# A Helical Minibinder Against an Asgard UBC Domain

The target is a UBC core domain-containing protein from the Asgard group of archaea.

Target sequence: MSWEEGKELFKNHIADIIVRQSYKEWKLIDENDLTKGMYSTTTWRDGKTRVTEMTFNAGYPEMPPIIKVIPKPNNPCFDSEGYLHFAEFKSKLVWNRYKDHLNPLIYLIDELYSKYGLDLFFDLD

The starting design is a minibinder of 76 residues: SLSPKTKKKLALETGKVDAKIVQKKHPDNKTAAKIAKLLDEEQKELDAGTETDKEIEKDVFVILDALRSLQKINLQ

Predicted starting complex, target first:
């Protein structure tokens, strides 16, 4: 898939999420450029409020989106700048499992939050 | 926050891409063809500019339901 086709597909996946009530905590980074993606502000178990950003990555959808969390989570999957390092397709957080779904970002959000021990909590206030 | 008109525009853009993918994979699927027609009709209504915000919000719900159906077909 070309860079241009992957870019358009990513924009459609972002648009799909943004219109859903179930994901109302996610907001566009830039309403005029959907490739900049979306962000969510949540309070984590450590009491810290963090911003999670999900942005376009060249090679999408074969490659996962770029995910950055600010401030950096206390979890070895995040590097010193807060970027999530996806494991290869054999690991616990496997992008390849979901890349063939019509919108794999939905499953990625759910997996990041619940299944692999990443401490993404939505603000329950 | 997104206006109802913007929500419908985005939902339609998503649906058109998804319908194309599903119809390519399952060219004889009658439900996917019906959804493609629904999306075309909803786009024409949006372009006409005659809908109220309340009507547009109902349309968004219908379109999002259609997207769930397309995903079900995609997994066949």

The site has two parts. One is a helical stretch bearing target residues N12, A15, D16, I18 and V19, followed by R20 in a loop. The other is the loop of D100, H101 and L102, with helical Y107 nearby. The binder meets them mainly through its helices 1 and 3.

All structures and effects on binding here are computational predictions, not measurements. Each candidate is made from, and compared with, the baseline, meaning the best design so far.

## Helix 1 and the N-terminus

If the binder is given the replacement L10D, it is predicted to bind less strongly. Binder L10, in helix 1, rests against target A15 and V19, whereas the aspartate version has no reliably modelled pose. A short, charged side chain probably suits these nonpolar neighbours poorly, since it would give up water without finding a polar partner.

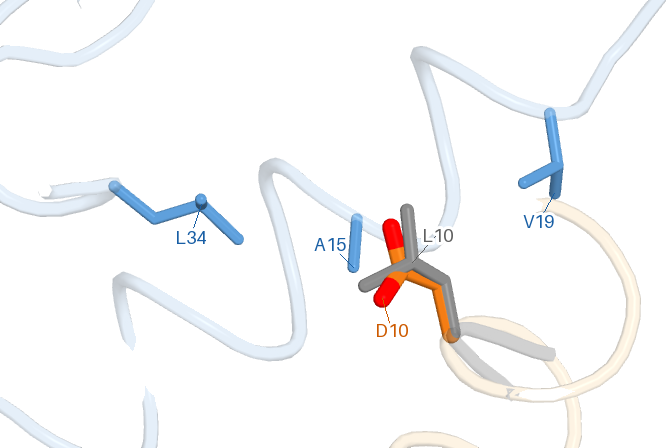
L10D laid onto the earlier design's pose near target A15, V19 and L34, with the old side chain gray, the new one orange and target residues blue. Dashes in these pictures mark polar contacts in a single prediction; only those that persist from model to model count as bonds in the text.

With S1R, predicted binding holds steady. The binder's first residue lies in a loop and only grazes target E31, as serine or as arginine. Opposite charges could attract, but no salt bridge forms, and the baseline keeps serine.

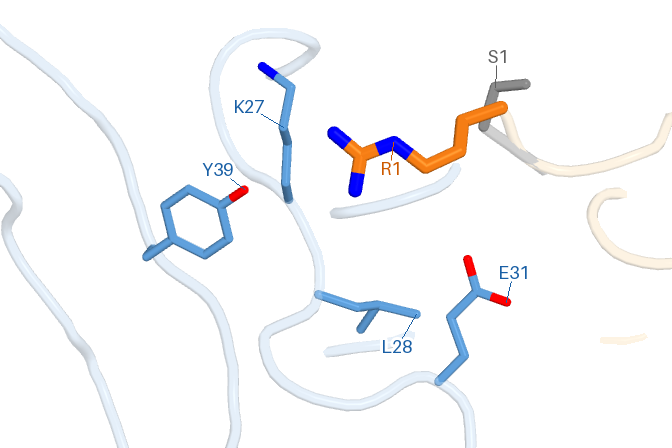
S1R near target K27, L28, E31 and Y39.

## Helix 3 at the H101 loop, and the flanking contacts

The candidate V62A/Q71E is computed to bind far more strongly than the baseline. Both positions are in binder helix 3, and position 62 has no consistent target contact before or after. Q71 already lies against target L102 and hydrogen-bonds to its backbone. E71 keeps both interactions, adds contact with H101 and forms a hydrogen bond to Y107, whose hydroxyl is a natural donor to a carboxylate. This makes position 71 the likelier source of the gain, although neither replacement is tested alone. Both enter the baseline.

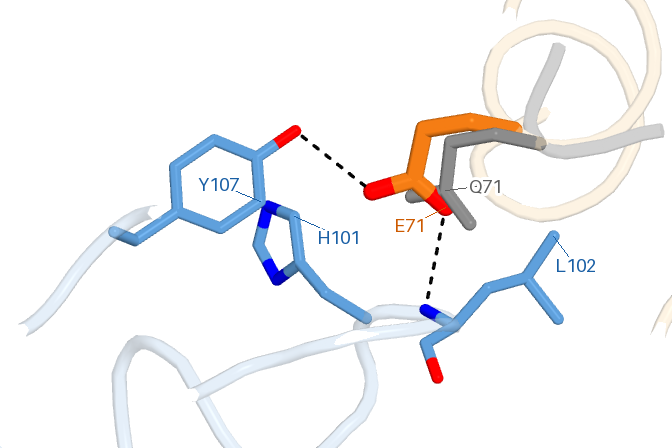
Q71E with target H101, L102 and Y107.

Following L2F/L70I, the binder is expected to hold the target less tightly. In the binder's opening loop, F2 retains the leucine's contact with target I18 and also reaches L28. In helix 3, I70 settles against target L102, which L70 only brushed. These added contacts do not explain the loss, and neither replacement is kept.

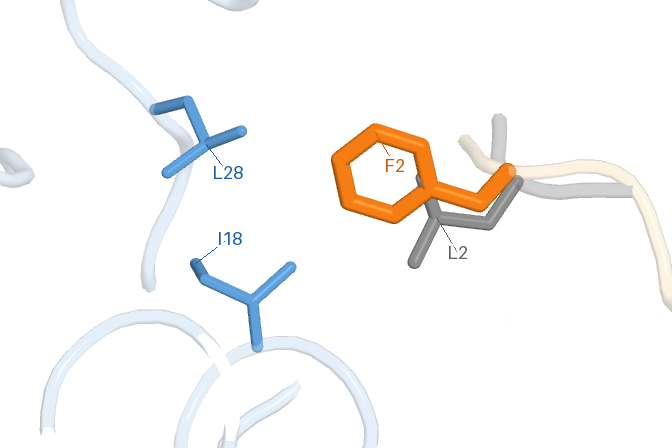
L2F with target I18 and L28.

In the model, the L10I/E71Y candidate looks like a large step backward. It has no dependable pose, so its new contacts cannot be read. Two contact points change at once: binder L10 on target A15 and V19, and binder E71 at H101, L102 and Y107. Isoleucine branches closer to the backbone than leucine, and tyrosine is much bulkier than glutamate, so either could spoil the fit.

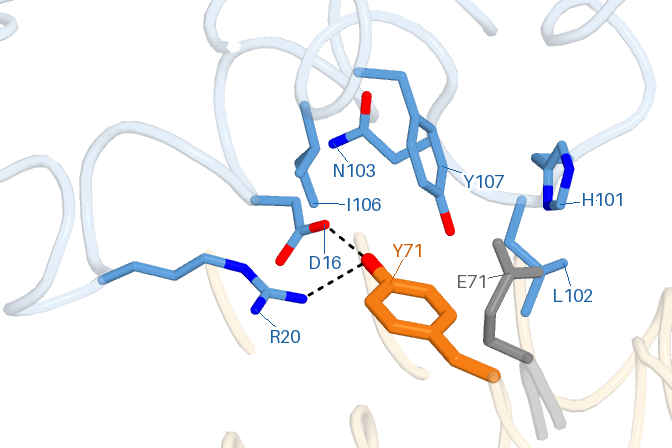
E71Y near target D16, R20, H101, L102, N103, I106 and Y107.

If E71I is made alone, the binder is predicted to bind far less strongly. Again no pose can be assigned with confidence. An isoleucine side chain cannot reproduce the glutamate's hydrogen bonds to target Y107 and the L102 backbone, which suggests that nonpolar contact is not enough here. The baseline retains E71.

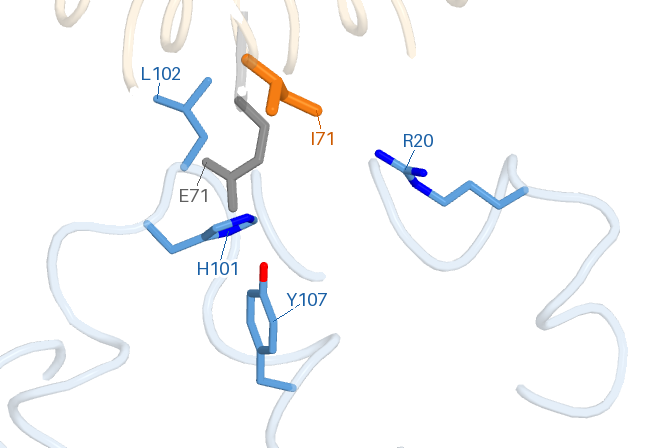
E71I near target R20, H101, L102 and Y107.

## Helix 3 from D16 and R20 to the H101 loop

With L67K, predicted binding improves. Binder L67 makes only glancing contact with target D16 and R20. Lysine forms a salt bridge with D16, and in helix 1, binder T14 gains contact with target A15. The new positive charge also lies close to R20, but the pairing with D16 apparently outweighs that repulsion. K67 joins A62 and E71 in the baseline.

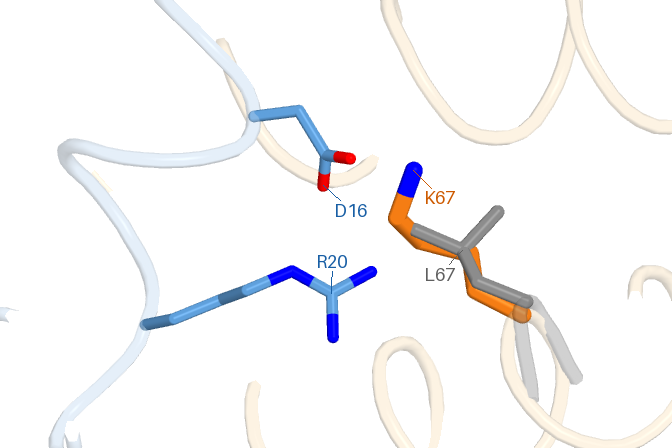
L67K with target D16 and R20.

The candidate E71N is computed to bind about as strongly as the baseline. Asparagine preserves the hydrogen bonds to target Y107 and the L102 backbone, still lies against L102, and hydrogen-bonds to H101 where glutamate simply packed. A negative charge therefore seems dispensable. What glutamate and asparagine share, and the starting glutamine lacked, is the modelled bond to Y107. With no clear gain, E71 stays.

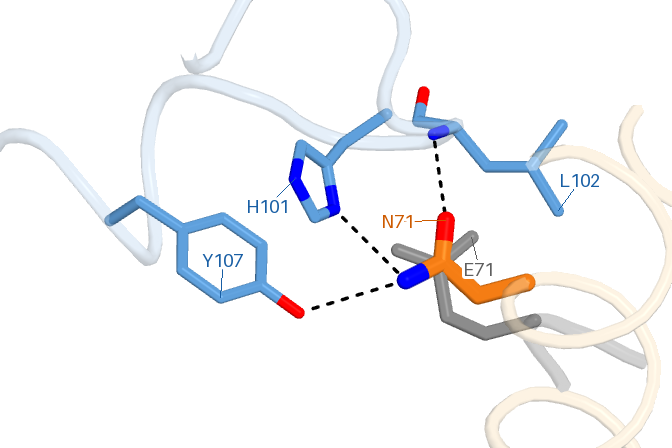
E71N with target H101, L102 and Y107.

Following L75H, the binder is expected to bind less tightly. Binder L75, at the end of helix 3, leans on target H101. Histidine keeps that contact and adds a hydrogen bond, and binder E71 gains one to H101 as well. The contacts offer no clear reason for the decline, though exposed hydrogen bonds must compete with water and often contribute little.

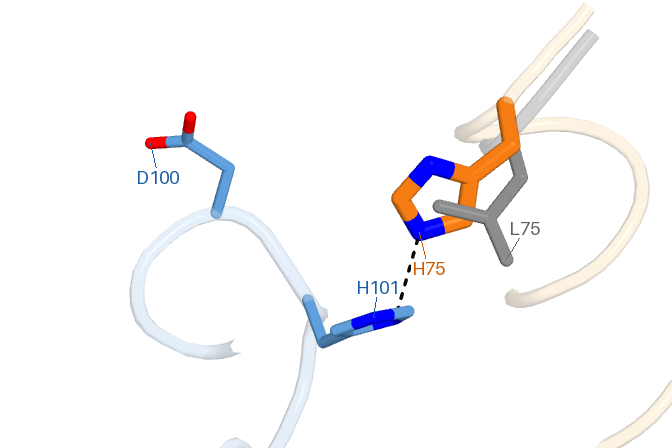
L75H near target D100 and H101.

The L64W candidate looks like a setback for predicted binding. In this baseline, L64 of binder helix 3 lies against target R20, and tryptophan touches both R20 and V19. The large, rigid ring may be harder to accommodate, but the contacts alone do not account for the result. Leucine is retained.

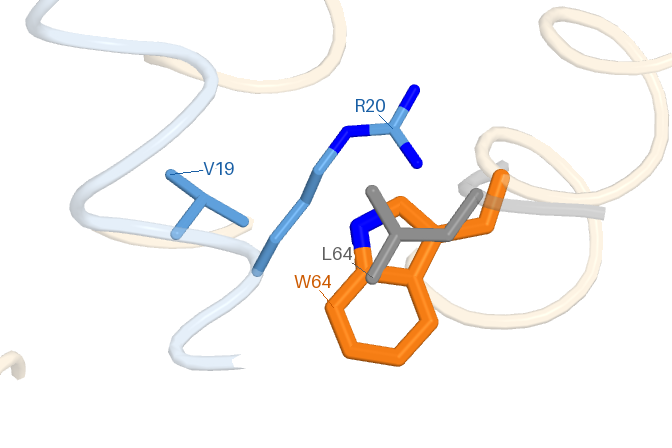
L64W with target V19 and R20.

## Helix 1 along the target helix and L102

If the binder carries L10E/A11V, it is predicted to bind far less strongly. E10 still touches target A15 but loses the leucine's hold on V19, while V11 packs on V19 more fully than alanine did. Binder T14 loses contact with A15 and D16, and binder E13 comes near the like charge of target E8. As with L10D, an acid on a nonpolar patch is a plausible cause, though the valine may share responsibility.

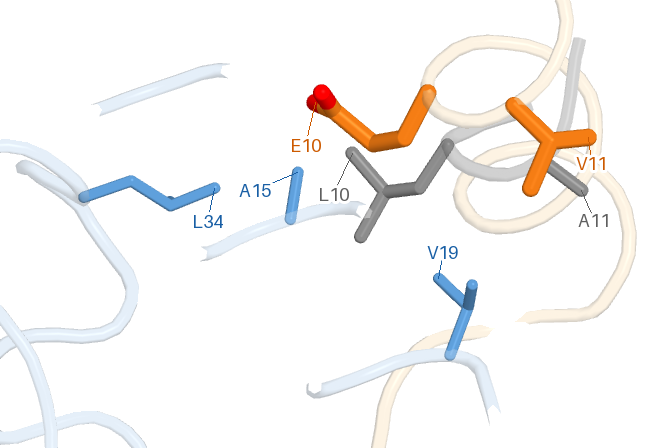
L10E/A11V near target A15, V19 and L34.

With T14V, computed binding is essentially unchanged. Binder T14 sits against target N12, A15 and D16, and valine touches the same residues. The two side chains are similar in size and branching, so shape appears to matter more here than the hydroxyl. The baseline keeps threonine.

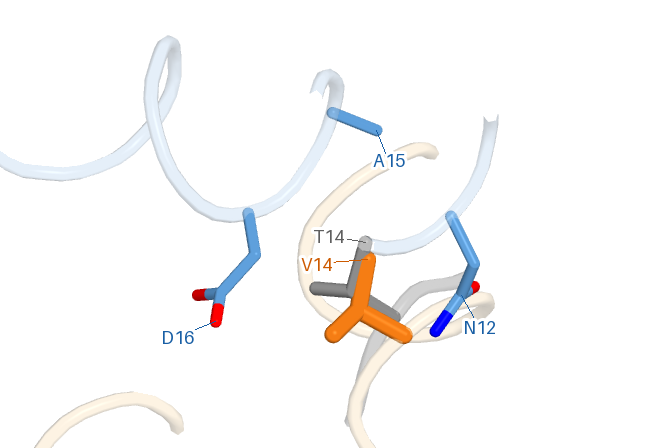
T14V with target N12, A15 and D16.

The candidate K7A is predicted to match the baseline. Although binder K7 lay against target V19 in the starting design, it now only skims that residue, as does alanine. Its length and charge seem to add little, and the replacement is not carried forward.

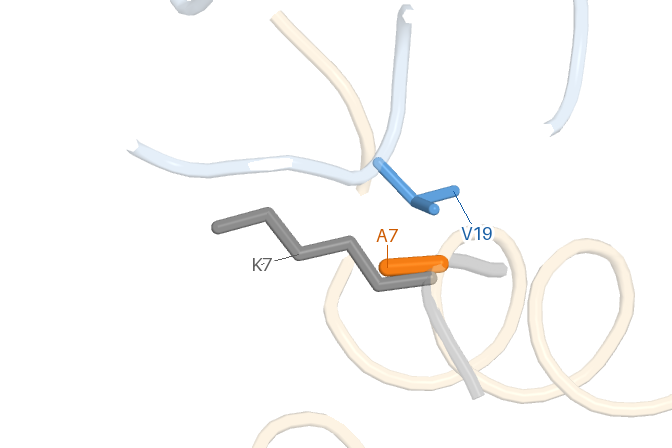
K7A near target V19.

Following L2I/D18F, the binder is expected to bind about as tightly as before. In helix 1, F18 keeps the aspartate's contact with target L102 and turns a like-charge approach to D16 into packing. However, I2 has only a faint contact with target I18, and binder L64 leaves R20. Gains and losses may cancel, or each may be small. Neither replacement is adopted.

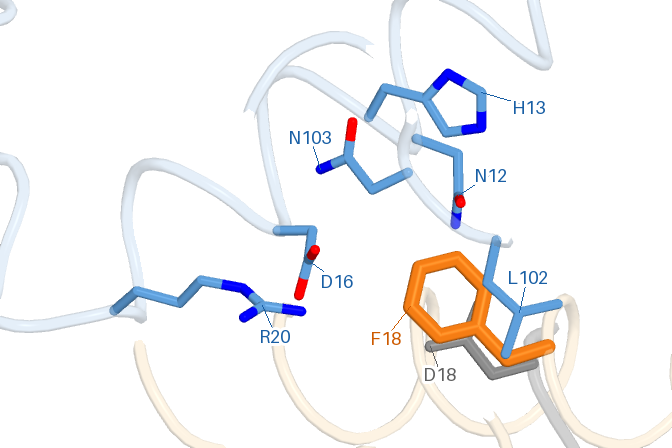
D18F near target N12, H13, D16, R20, L102 and N103.

By prediction, the V22P candidate looks like a step backward. Binder V22 rests on target L102, which proline scarcely reaches. Proline also lacks the backbone amide hydrogen used in helical bonding, so it may distort this part of helix 1 as well as loosening the contact.

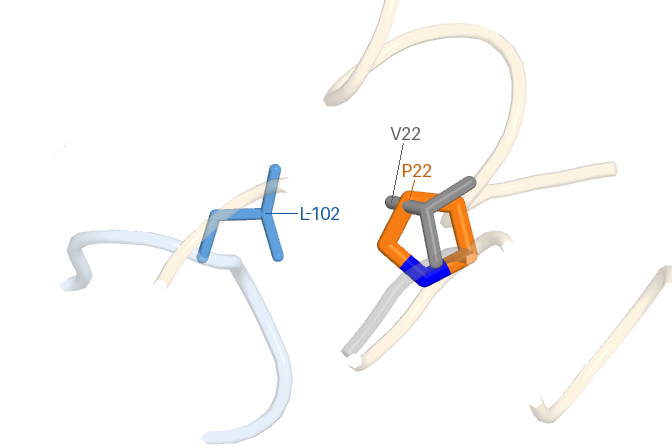
V22P with target L102.

If K7Y/A11Y is introduced, the binder is predicted to bind far less strongly. Both original residues in helix 1 touch target V19 only lightly. Both tyrosines press against it, and Y11 hydrogen-bonds to its backbone. Meanwhile, binder L2 loses target I18 and binder L64 loses R20. The rings may shift the binder on the site, but their separate effects are unknown.

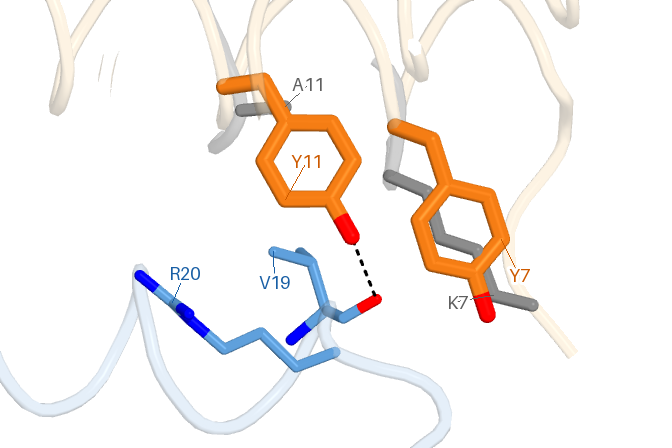
K7Y/A11Y with target V19 and R20.

## Helix 3 beside D100

With N74H, predicted binding weakens. Binder N74 hydrogen-bonds to the backbone of target D100 and lies against L102. Histidine does both and also contacts H101, but binder E71 loses its contact with H101 and its hydrogen bond to the L102 backbone. The larger ring seems to gain its contact at the expense of this neighbour, and N74 stays.

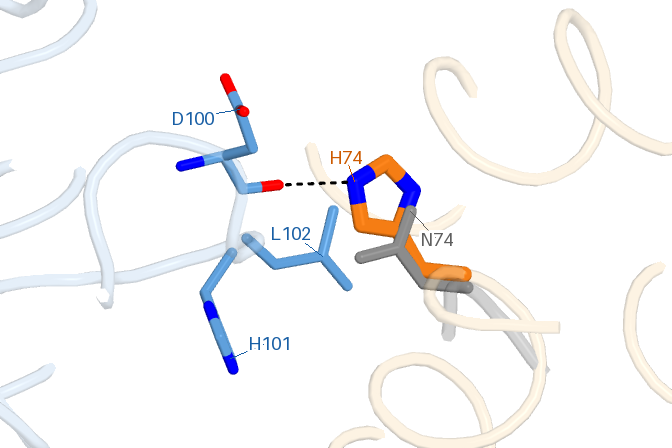
N74H with target D100, H101 and L102.

## What the target wants from a binder

The best design carries V62A/L67K/Q71E and is predicted to bind far more strongly than the starting design, with a confidently modelled interface.

Its sequence is: SLSPKTKKKLALETGKVDAKIVQKKHPDNKTAAKIAKLLDEEQKELDAGTETDKEIEKDVFAILDAKRSLEKINLQ

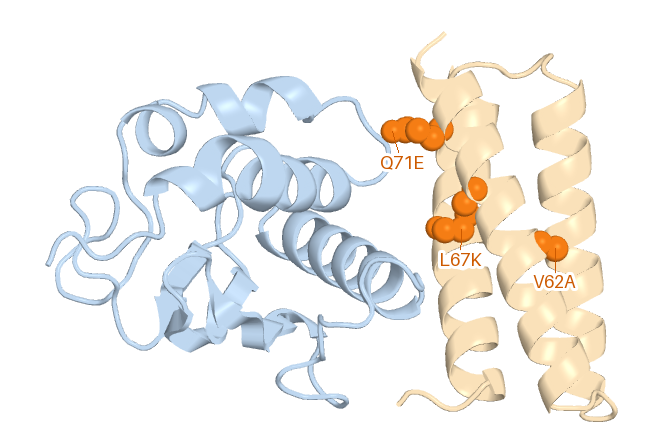
The whole final complex, with the target pale blue, the binder pale orange and side chains that differ from the start as orange spheres.

On helix 3, the predictions favor a polar side chain at binder position 71 that hydrogen-bonds to both target Y107 and the L102 backbone. Glutamate and asparagine serve about equally well. They also favor lysine at 67 to pair with target D16, asparagine at 74 against the D100 backbone, and leucines at 64 and 75 against R20 and H101.

On helix 1, they favor nonpolar contact: leucine at binder position 10 over target A15 and V19, threonine or valine at 14, and valine at 22 against L102. Binder L2, V17 and I21 add contacts with target I18, N12 and L102, respectively. Positions 1 and 7 tolerate arginine and alanine, respectively.

The predictions argue against an acid at position 10, isoleucine at 71, proline at 22, tryptophan at 64, histidine at 74 or 75, and paired tyrosines at 7 and 11. Several of these add contacts yet weaken computed binding, so a new contact is best judged by how well it suits its partner and whether the neighbouring interactions survive.